Reshaping a minibinder against a Paracoccaceae toxin

The starting design is a helical minibinder of 82 residues, modelled with its first two helices and a following loop against a toxin from Paracoccaceae.

Target sequence: MTKTIKWNAEKEKQLEEDTTRSHVSFPDCVIAIEEGRVLNNLAHPTRENQRILILNIEDYAYVVPYVLEEDGSWFLKTVFPSRKHTALYLTREKP

Starting binder sequence: QSFLENIREEFEENIADLRGQIEKLRAGESSDPEKLKRSAYGLIESNTALADQFPDAFPELAAEVRELVRELKEALAAFEAQ

Folding the sequences together gives this model.
Amino acid sequence: MTKTIKWNAEKEKQLEEDTTRSHVSFPDCVIAIEEGRVLNNLAHPTRENQRILILNIEDYAYVVPYVLEEDGSWFLKTVFPSRKHTALYLTREKP
Amino acid sequence: QSFLENIREEFEENIADLRGQIEKLRAGESSDPEKLKRSAYGLIESNTALADQFPDAFPELAAEVRELVRELKEALAAFEAQ
């Protein structure tokens, strides 16, 4: 039942220092996952441990590439916003 | 929609976004130049991450993204110099 979510500390620092886009962090991704705000969770067709999450964070879609490790933990590689997935999954039209 | 379809769509959307940003910077006029520069820096970082994370899934699209990032950096530098 309990899953472990991990990430690289250097990448976390890079993401938290990026002021040129949304301030979405790996802990923000964890909160979204725990709150069930997962829009999709997809595996690579031949590299089964390579996956992406699509998360709803404050009514915007984010893509989170991750590796499913042998012990069942999720190793988050990065997170970035997706305008197309926001339109697709959140049924929001741009004014 | 499959894993690979989602990644292709990310590449295609980002290629369009990169091209649009380059055109805006090369035009040299903006009602909000600081927002334009922030958007450019964000696209550079996001697309570097995208291409680094998925270099093999769509290698021609990844190569195009890397070239457009290079062009965007040049356009941004020219914009900041004026």

On the first helix, binder Phe3 nestles among target residues including Leu42, Pro45 and Ile52, while binder Glu10, Glu13 and Asp17 face the target stretch from Phe80 to His85. The second helix reaches target Asp18, Thr20 and Pro65. All structures and effects here come from a prediction model, not measurement, and real binding may differ. Each mutant is built on the running best and compared with it.

Q: Would Leu4Pro + Glu10Lys bind the target less well than the starting design?

A: Yes, the prediction is weaker binding, with no reliable pose. Binder Leu4 touches target Pro45, and binder Glu10 hydrogen-bonds to target Ser82 and His85. Proline can disturb a helix and lysine reverses the charge, so either could be responsible.

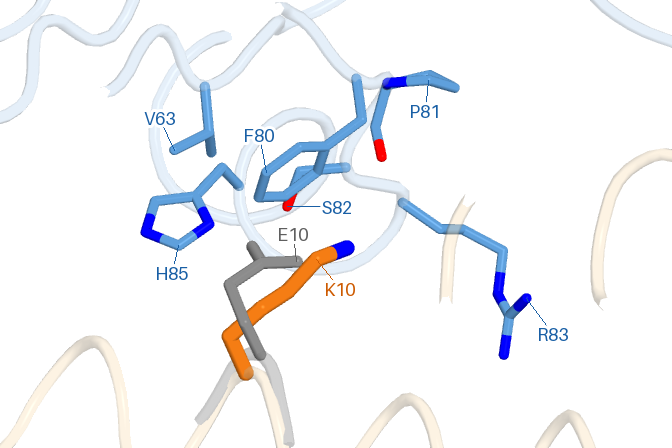
Glu10Lys overlaid on the earlier pose near target Phe80, Ser82 and His85, with the old side chain gray, the new one orange and target residues blue. Each close-up shows one of several predicted models, with close polar atoms joined by dashes; the discussion ignores those that don't recur across predictions.

Q: Is Glu9Asp favourable or unfavourable for binding?

A: Neither; it looks neutral in the model. The shorter acid still rests against target Lys84, so the binder keeps both charge and contact. Glu9 stays.

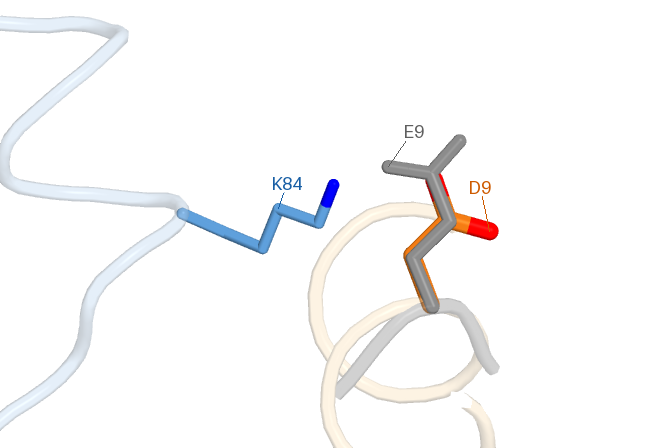
Glu9Asp beside target Lys84, with the old binder overlaid on the new pose.

Q: Is Asp17Gly + Glu45Ala likely to gain or lose affinity?

A: Likely neither, though the predicted pose is uncertain. The binder gives up Asp17's salt bridge to target Arg83, but also removes Glu45 from beside the like-charged target Asp18. These effects might cancel, and the pair is set aside.

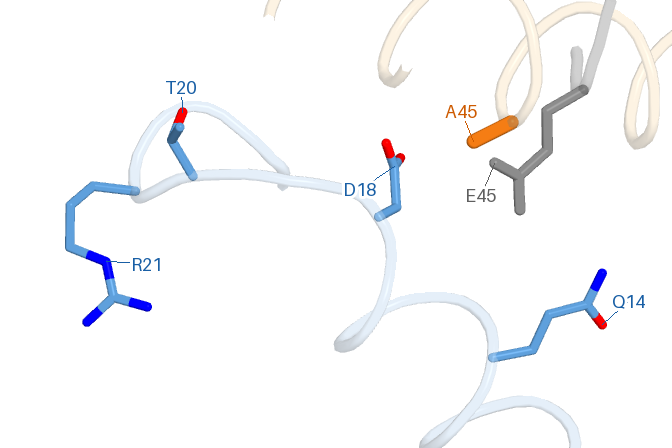
Glu45Ala near target Gln14, Asp18 and Thr20.

Q: What happens to affinity when Phe3Asn is introduced?

A: Predicted affinity falls, and the model cannot place the binder with confidence. The binder's ring lies against target Leu42, Pro45 and Ile52, a greasy patch that a small polar amide probably covers poorly in this design.

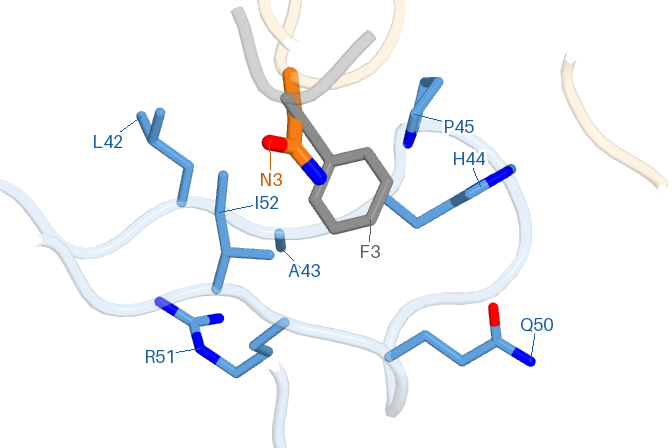
Phe3Asn overlaid on the earlier pose near target Leu42, Pro45 and Ile52.

Q: Is Glu13Met worth pursuing for binding?

A: Yes, it is predicted to bind far better and becomes the running best. Binder residue 13 trades a salt bridge to target Arg83 for packing against Arg83 and Lys84. The pose also shifts: binder Phe3 leaves target Ala43, His44 and Arg51 and picks up Ile54 and His85. Giving up the glutamate may let the whole helix settle more comfortably.

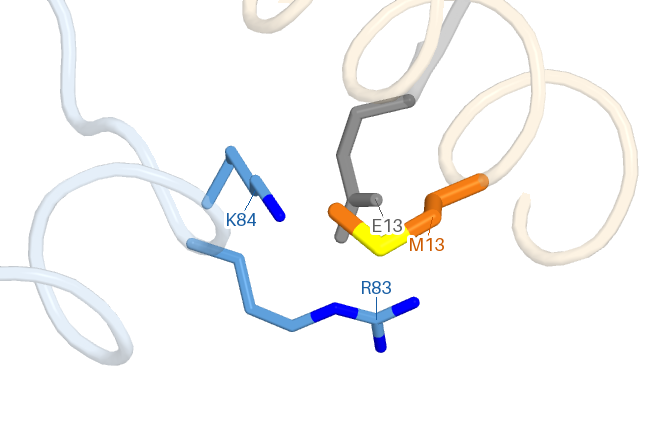
Glu13Met beside target Arg83 and Lys84.

Q: Would Asp56Glu bind less well than the running best?

A: No, it is expected to bind better, and it is carried forward. In the binder's loop, Asp56 has no lasting contact, whereas Glu56 touches target Thr46 and forms a salt bridge with Arg47. The extra carbon probably brings the charge within reach, outweighing a lost hydrogen bond from binder Gln53 to target Gln50.

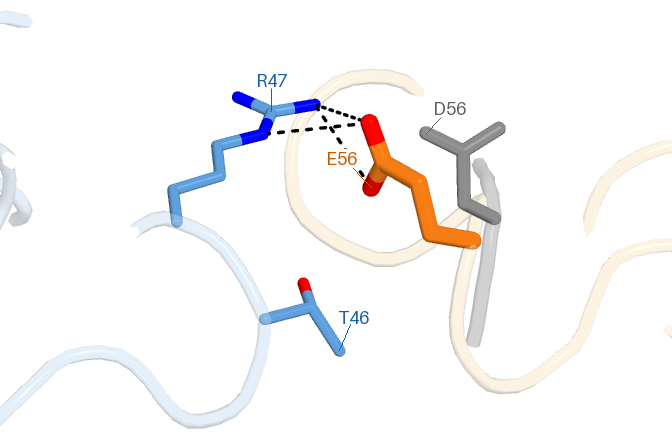
Asp56Glu beside target Thr46 and Arg47.

Q: Does Glu10Asp + Glu45Ala help or hinder binding?

A: Neither, by prediction, so the running best stands. Binder Asp10 preserves the hydrogen bonds that Glu10 now makes to target Ser82 and the backbone of Arg83 and Lys84. Binder Ala45 touches target His23 and escapes Asp18, but forfeits a salt bridge to Lys11 and a hydrogen bond to Gln14, perhaps an even trade.

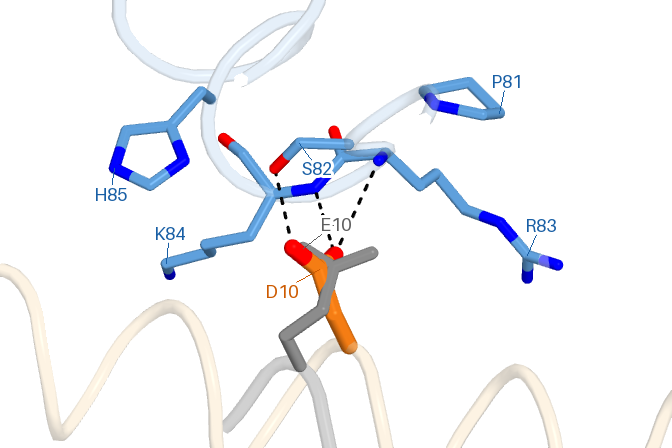
Glu10Asp beside target Ser82, Arg83 and Lys84.

Q: Is affinity likely to be gained or lost with Glu10Ile + Ala49Val?

A: Lost, and by a large predicted margin, with no dependable pose. Isoleucine cannot make binder Glu10's side-chain hydrogen bonds, and valine adds bulk where binder Ala49 meets target Phe80. This mutant alone cannot separate the two effects.

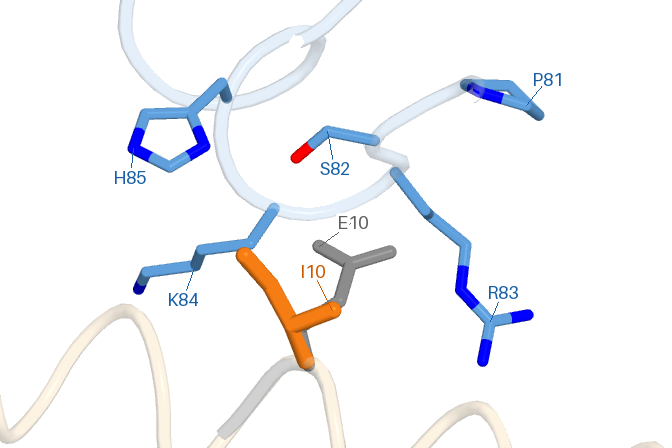
Glu10Ile overlaid on the earlier pose along target Pro81 to His85.

Q: How does affinity respond to Tyr41Lys + Glu45His?

A: It rises in the model, and both replacements join the running best. Binder Tyr41 has no stable contact by now, and Lys41 only grazes target Asp18. Binder His45 gives up glutamate's bonds to target Lys11 and Gln14 and its repulsion with Asp18, instead packing against Leu15 and Thr19 and hydrogen-bonding to the Val79 backbone. The contacts point toward histidine, but the pair does not establish that.

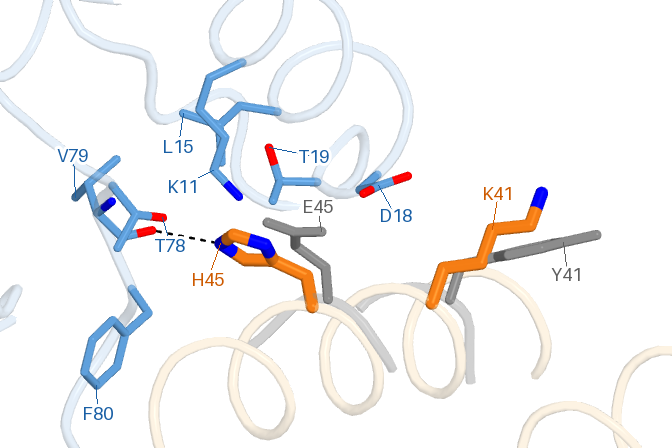
Glu45His + Tyr41Lys near target Leu15, Asp18, Thr19 and Val79.

Q: Is Glu10Ile on its own worth pursuing?

A: No, it is predicted to bind far worse, and no convincing pose emerges. This isolates binder position 10. Backbone NH groups, such as those of target Arg83 and Lys84, suit a carboxylate, and a hydrocarbon would presumably leave them and Ser82 without a partner.

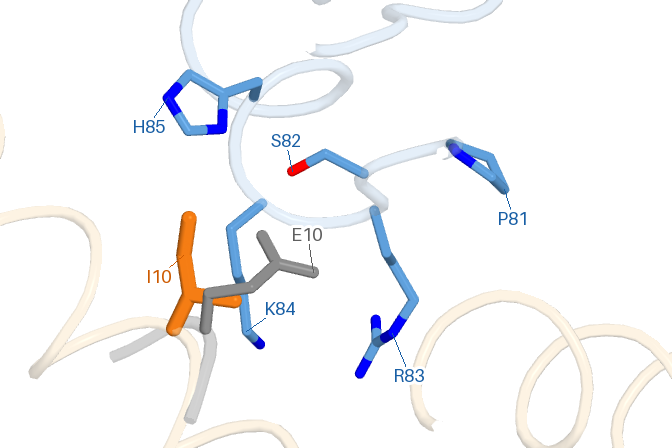
Glu10Ile near target Ser82, Arg83 and Lys84.

Q: Would Arg38His weaken binding relative to the running best?

A: No, it should bind about as well, according to the model. Binder Arg38 only brushes target Thr20, while histidine touches and hydrogen-bonds to Ser22. A bond at the rim, in competition with water, may add little. Arg38 stays.

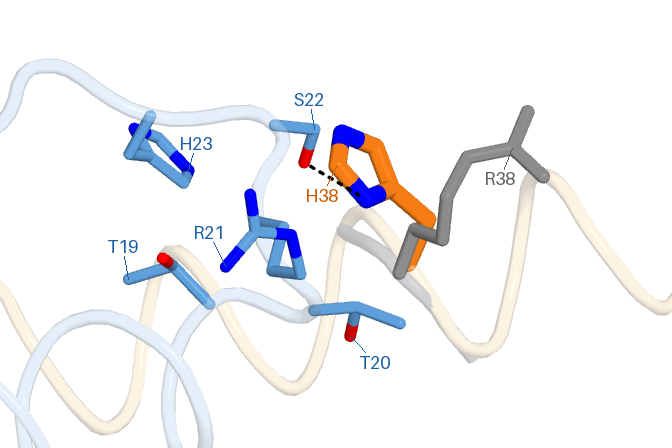
Arg38His near target Thr20 and Ser22.

Q: Is Glu9Arg + Gln53Leu favourable or unfavourable?

A: Neither; the computed result is level, and the pair is not kept. Binder Arg9 still touches target Lys84 but loses the salt bridge. Binder Leu53 retains its backbone hydrogen bond to target His44 and exchanges the side-chain one for packing on His44 and Phe80. Binder Phe3 also slips off target Ile54 and His85, so gains and losses may balance.

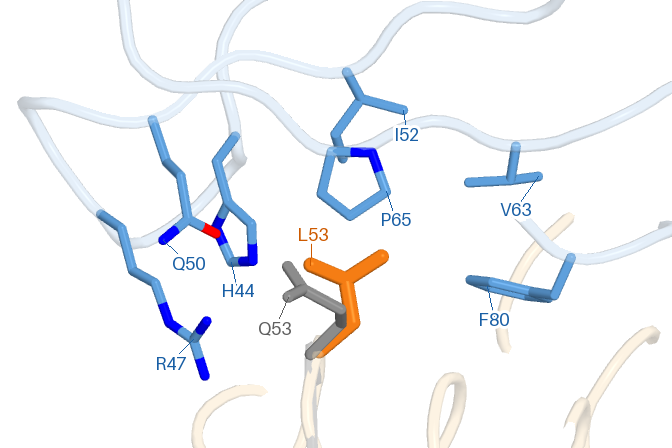
Gln53Leu among target His44, Pro65 and Phe80.

Q: Is Glu10Pro + Ala49Asn likely to gain or lose affinity?

A: Likely to lose a great deal, with no trustworthy pose predicted. Proline removes the binder's acid from target Ser82 and may kink the helix, while asparagine puts a polar group against target Phe80. Losing Glu10 could suffice, so the cost of Asn49 is unknown.

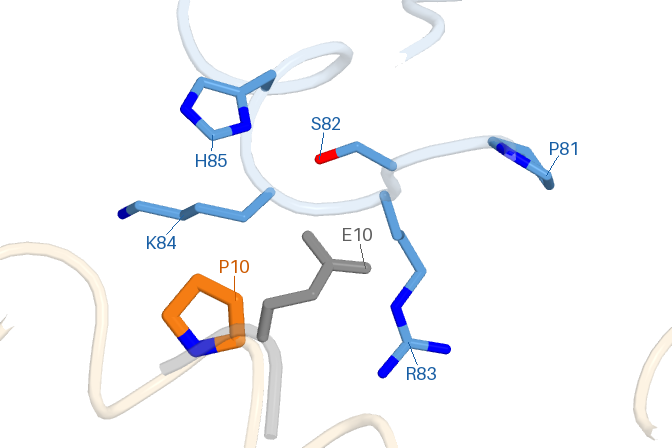
Glu10Pro overlaid on the earlier pose along target Pro81 to His85.

Q: What happens to affinity with Arg38Leu?

A: Predicted affinity holds steady, and Arg38 stays again. Leucine settles against target Thr20, while binder Phe54 loses touch with target Ile52. With arginine, histidine and leucine faring alike, binder position 38 appears to contribute little.

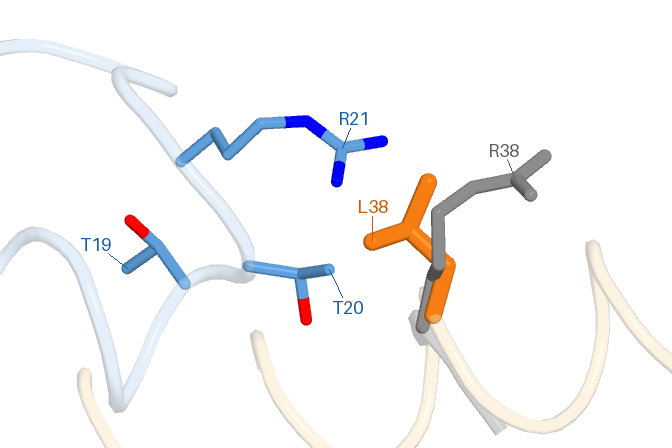
Arg38Leu beside target Thr19, Thr20 and Arg21.

Q: Is Phe3Glu worth pursuing?

A: Not for binding, which the model finds essentially unchanged. Binder Glu3 loses target Pro45, Ile52 and Ile54, but still touches Leu42 and His85 and gains a hydrogen bond to the latter. That bond, or the improved interface elsewhere, may explain why glutamate is tolerated when asparagine was not. Phe3 is retained.

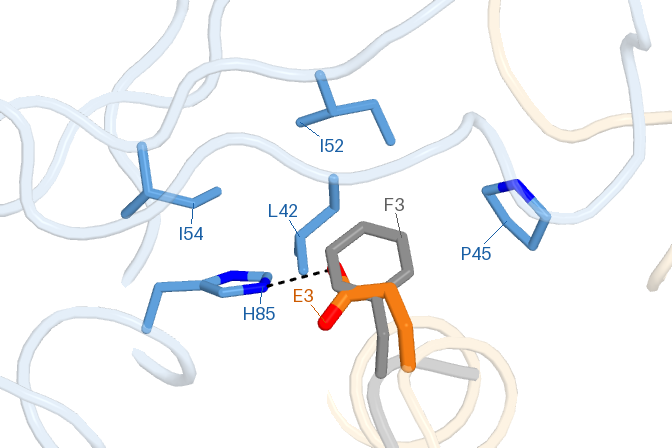
Phe3Glu near target Leu42, Ile52 and His85.

Q: Would Met13Ser bind less well than the running best?

A: No, about as well in the prediction, and Met13 stays. Binder Ser13 hydrogen-bonds to target Arg83 where methionine packs against it. Since a small polar residue also serves, the earlier gain may owe more to removing glutamate than to adding a greasy chain.

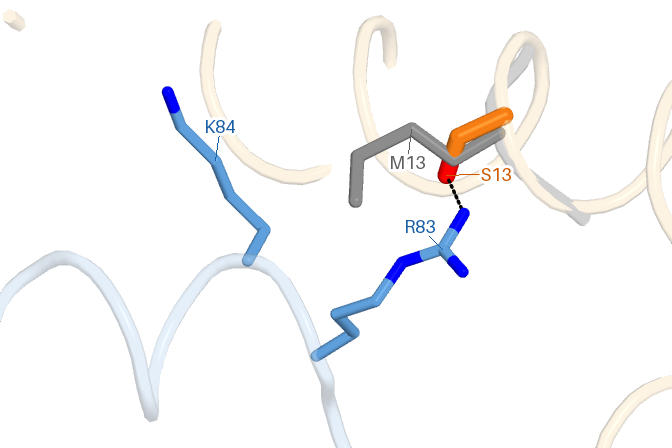
Met13Ser beside target Arg83 and Lys84.

Q: Is Phe54Asn + Ala57Leu good or bad for binding?

A: Strongly unfavourable in the model, which finds no secure pose. Binder Phe54 lies against target His44, Pro45 and Ile52, whereas binder Ala57 scarcely reaches target Thr46. Losing the aromatic packing is a plausible cause, but leucine could also crowd the loop.

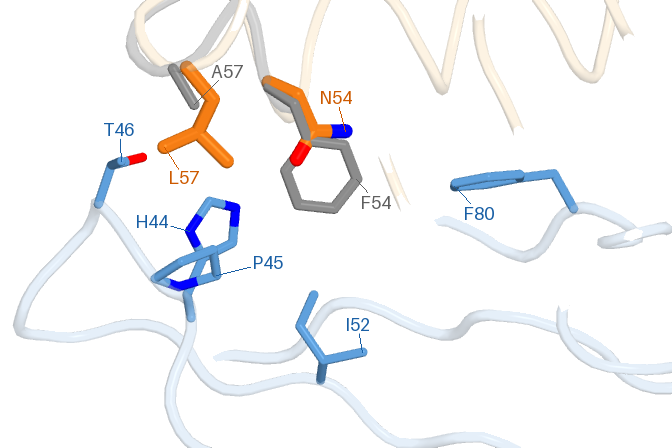
Phe54Asn + Ala57Leu overlaid on the earlier pose near target His44, Pro45, Thr46 and Ile52.

Q: Is His45Glu likely to gain or lose affinity?

A: Likely to lose it, the model predicts, so His45 stays. Binder Glu45 regains its bonds to target Lys11 and Gln14, but returns beside Asp18 and loses Thr19 and the Val79 backbone. This reversal isolates a benefit from histidine. Because mutants carrying Ala45 brought no gain, histidine's own contacts probably matter beyond removing the acid.

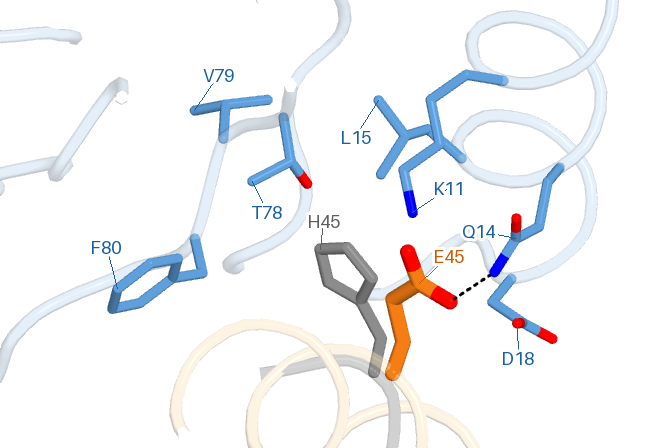
His45Glu among target Lys11, Gln14, Asp18 and Val79.

The best design overall carries Glu13Met + Tyr41Lys + Glu45His + Asp56Glu. It is predicted to bind far better than the start, with a confidently modelled interface.

Final binder sequence: QSFLENIREEFEMNIADLRGQIEKLRAGESSDPEKLKRSAKGLIHSNTALADQFPEAFPELAAEVRELVRELKEALAAFEAQ

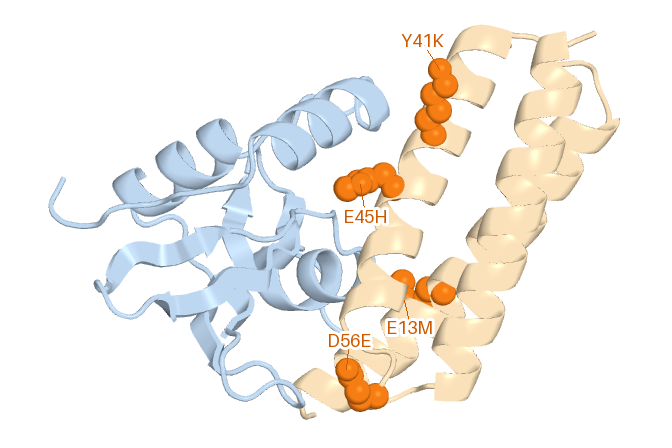
The final complex, with the target pale blue, the binder pale orange and side chains that differ from the start as orange spheres.

For this target, the predictions favor above all an acid at binder position 10, bonded to target Ser82 and the backbone of Arg83 and Lys84. Glutamate serves, and aspartate appears to as well. They also favor an uncharged residue such as methionine or serine at binder position 13 beside target Arg83, histidine at 45 against target Leu15, Thr19 and Val79, and glutamate at 56, long enough to reach target Arg47.

The modelled nonpolar contacts come from binder Phe3 and Phe54 around target Pro45 and Ile52, and binder Ala49 and Leu50 against target Phe80. Phe54 and Ala49 look prudent to keep, although they were only replaced in pairs, while position 3 can accept glutamate in the improved design. Binder positions 9 and 38 appear permissive. The predictions argue against isoleucine or other non-acidic residues at 10, glutamate at 13 or 45, and asparagine at 3, at least in the starting design.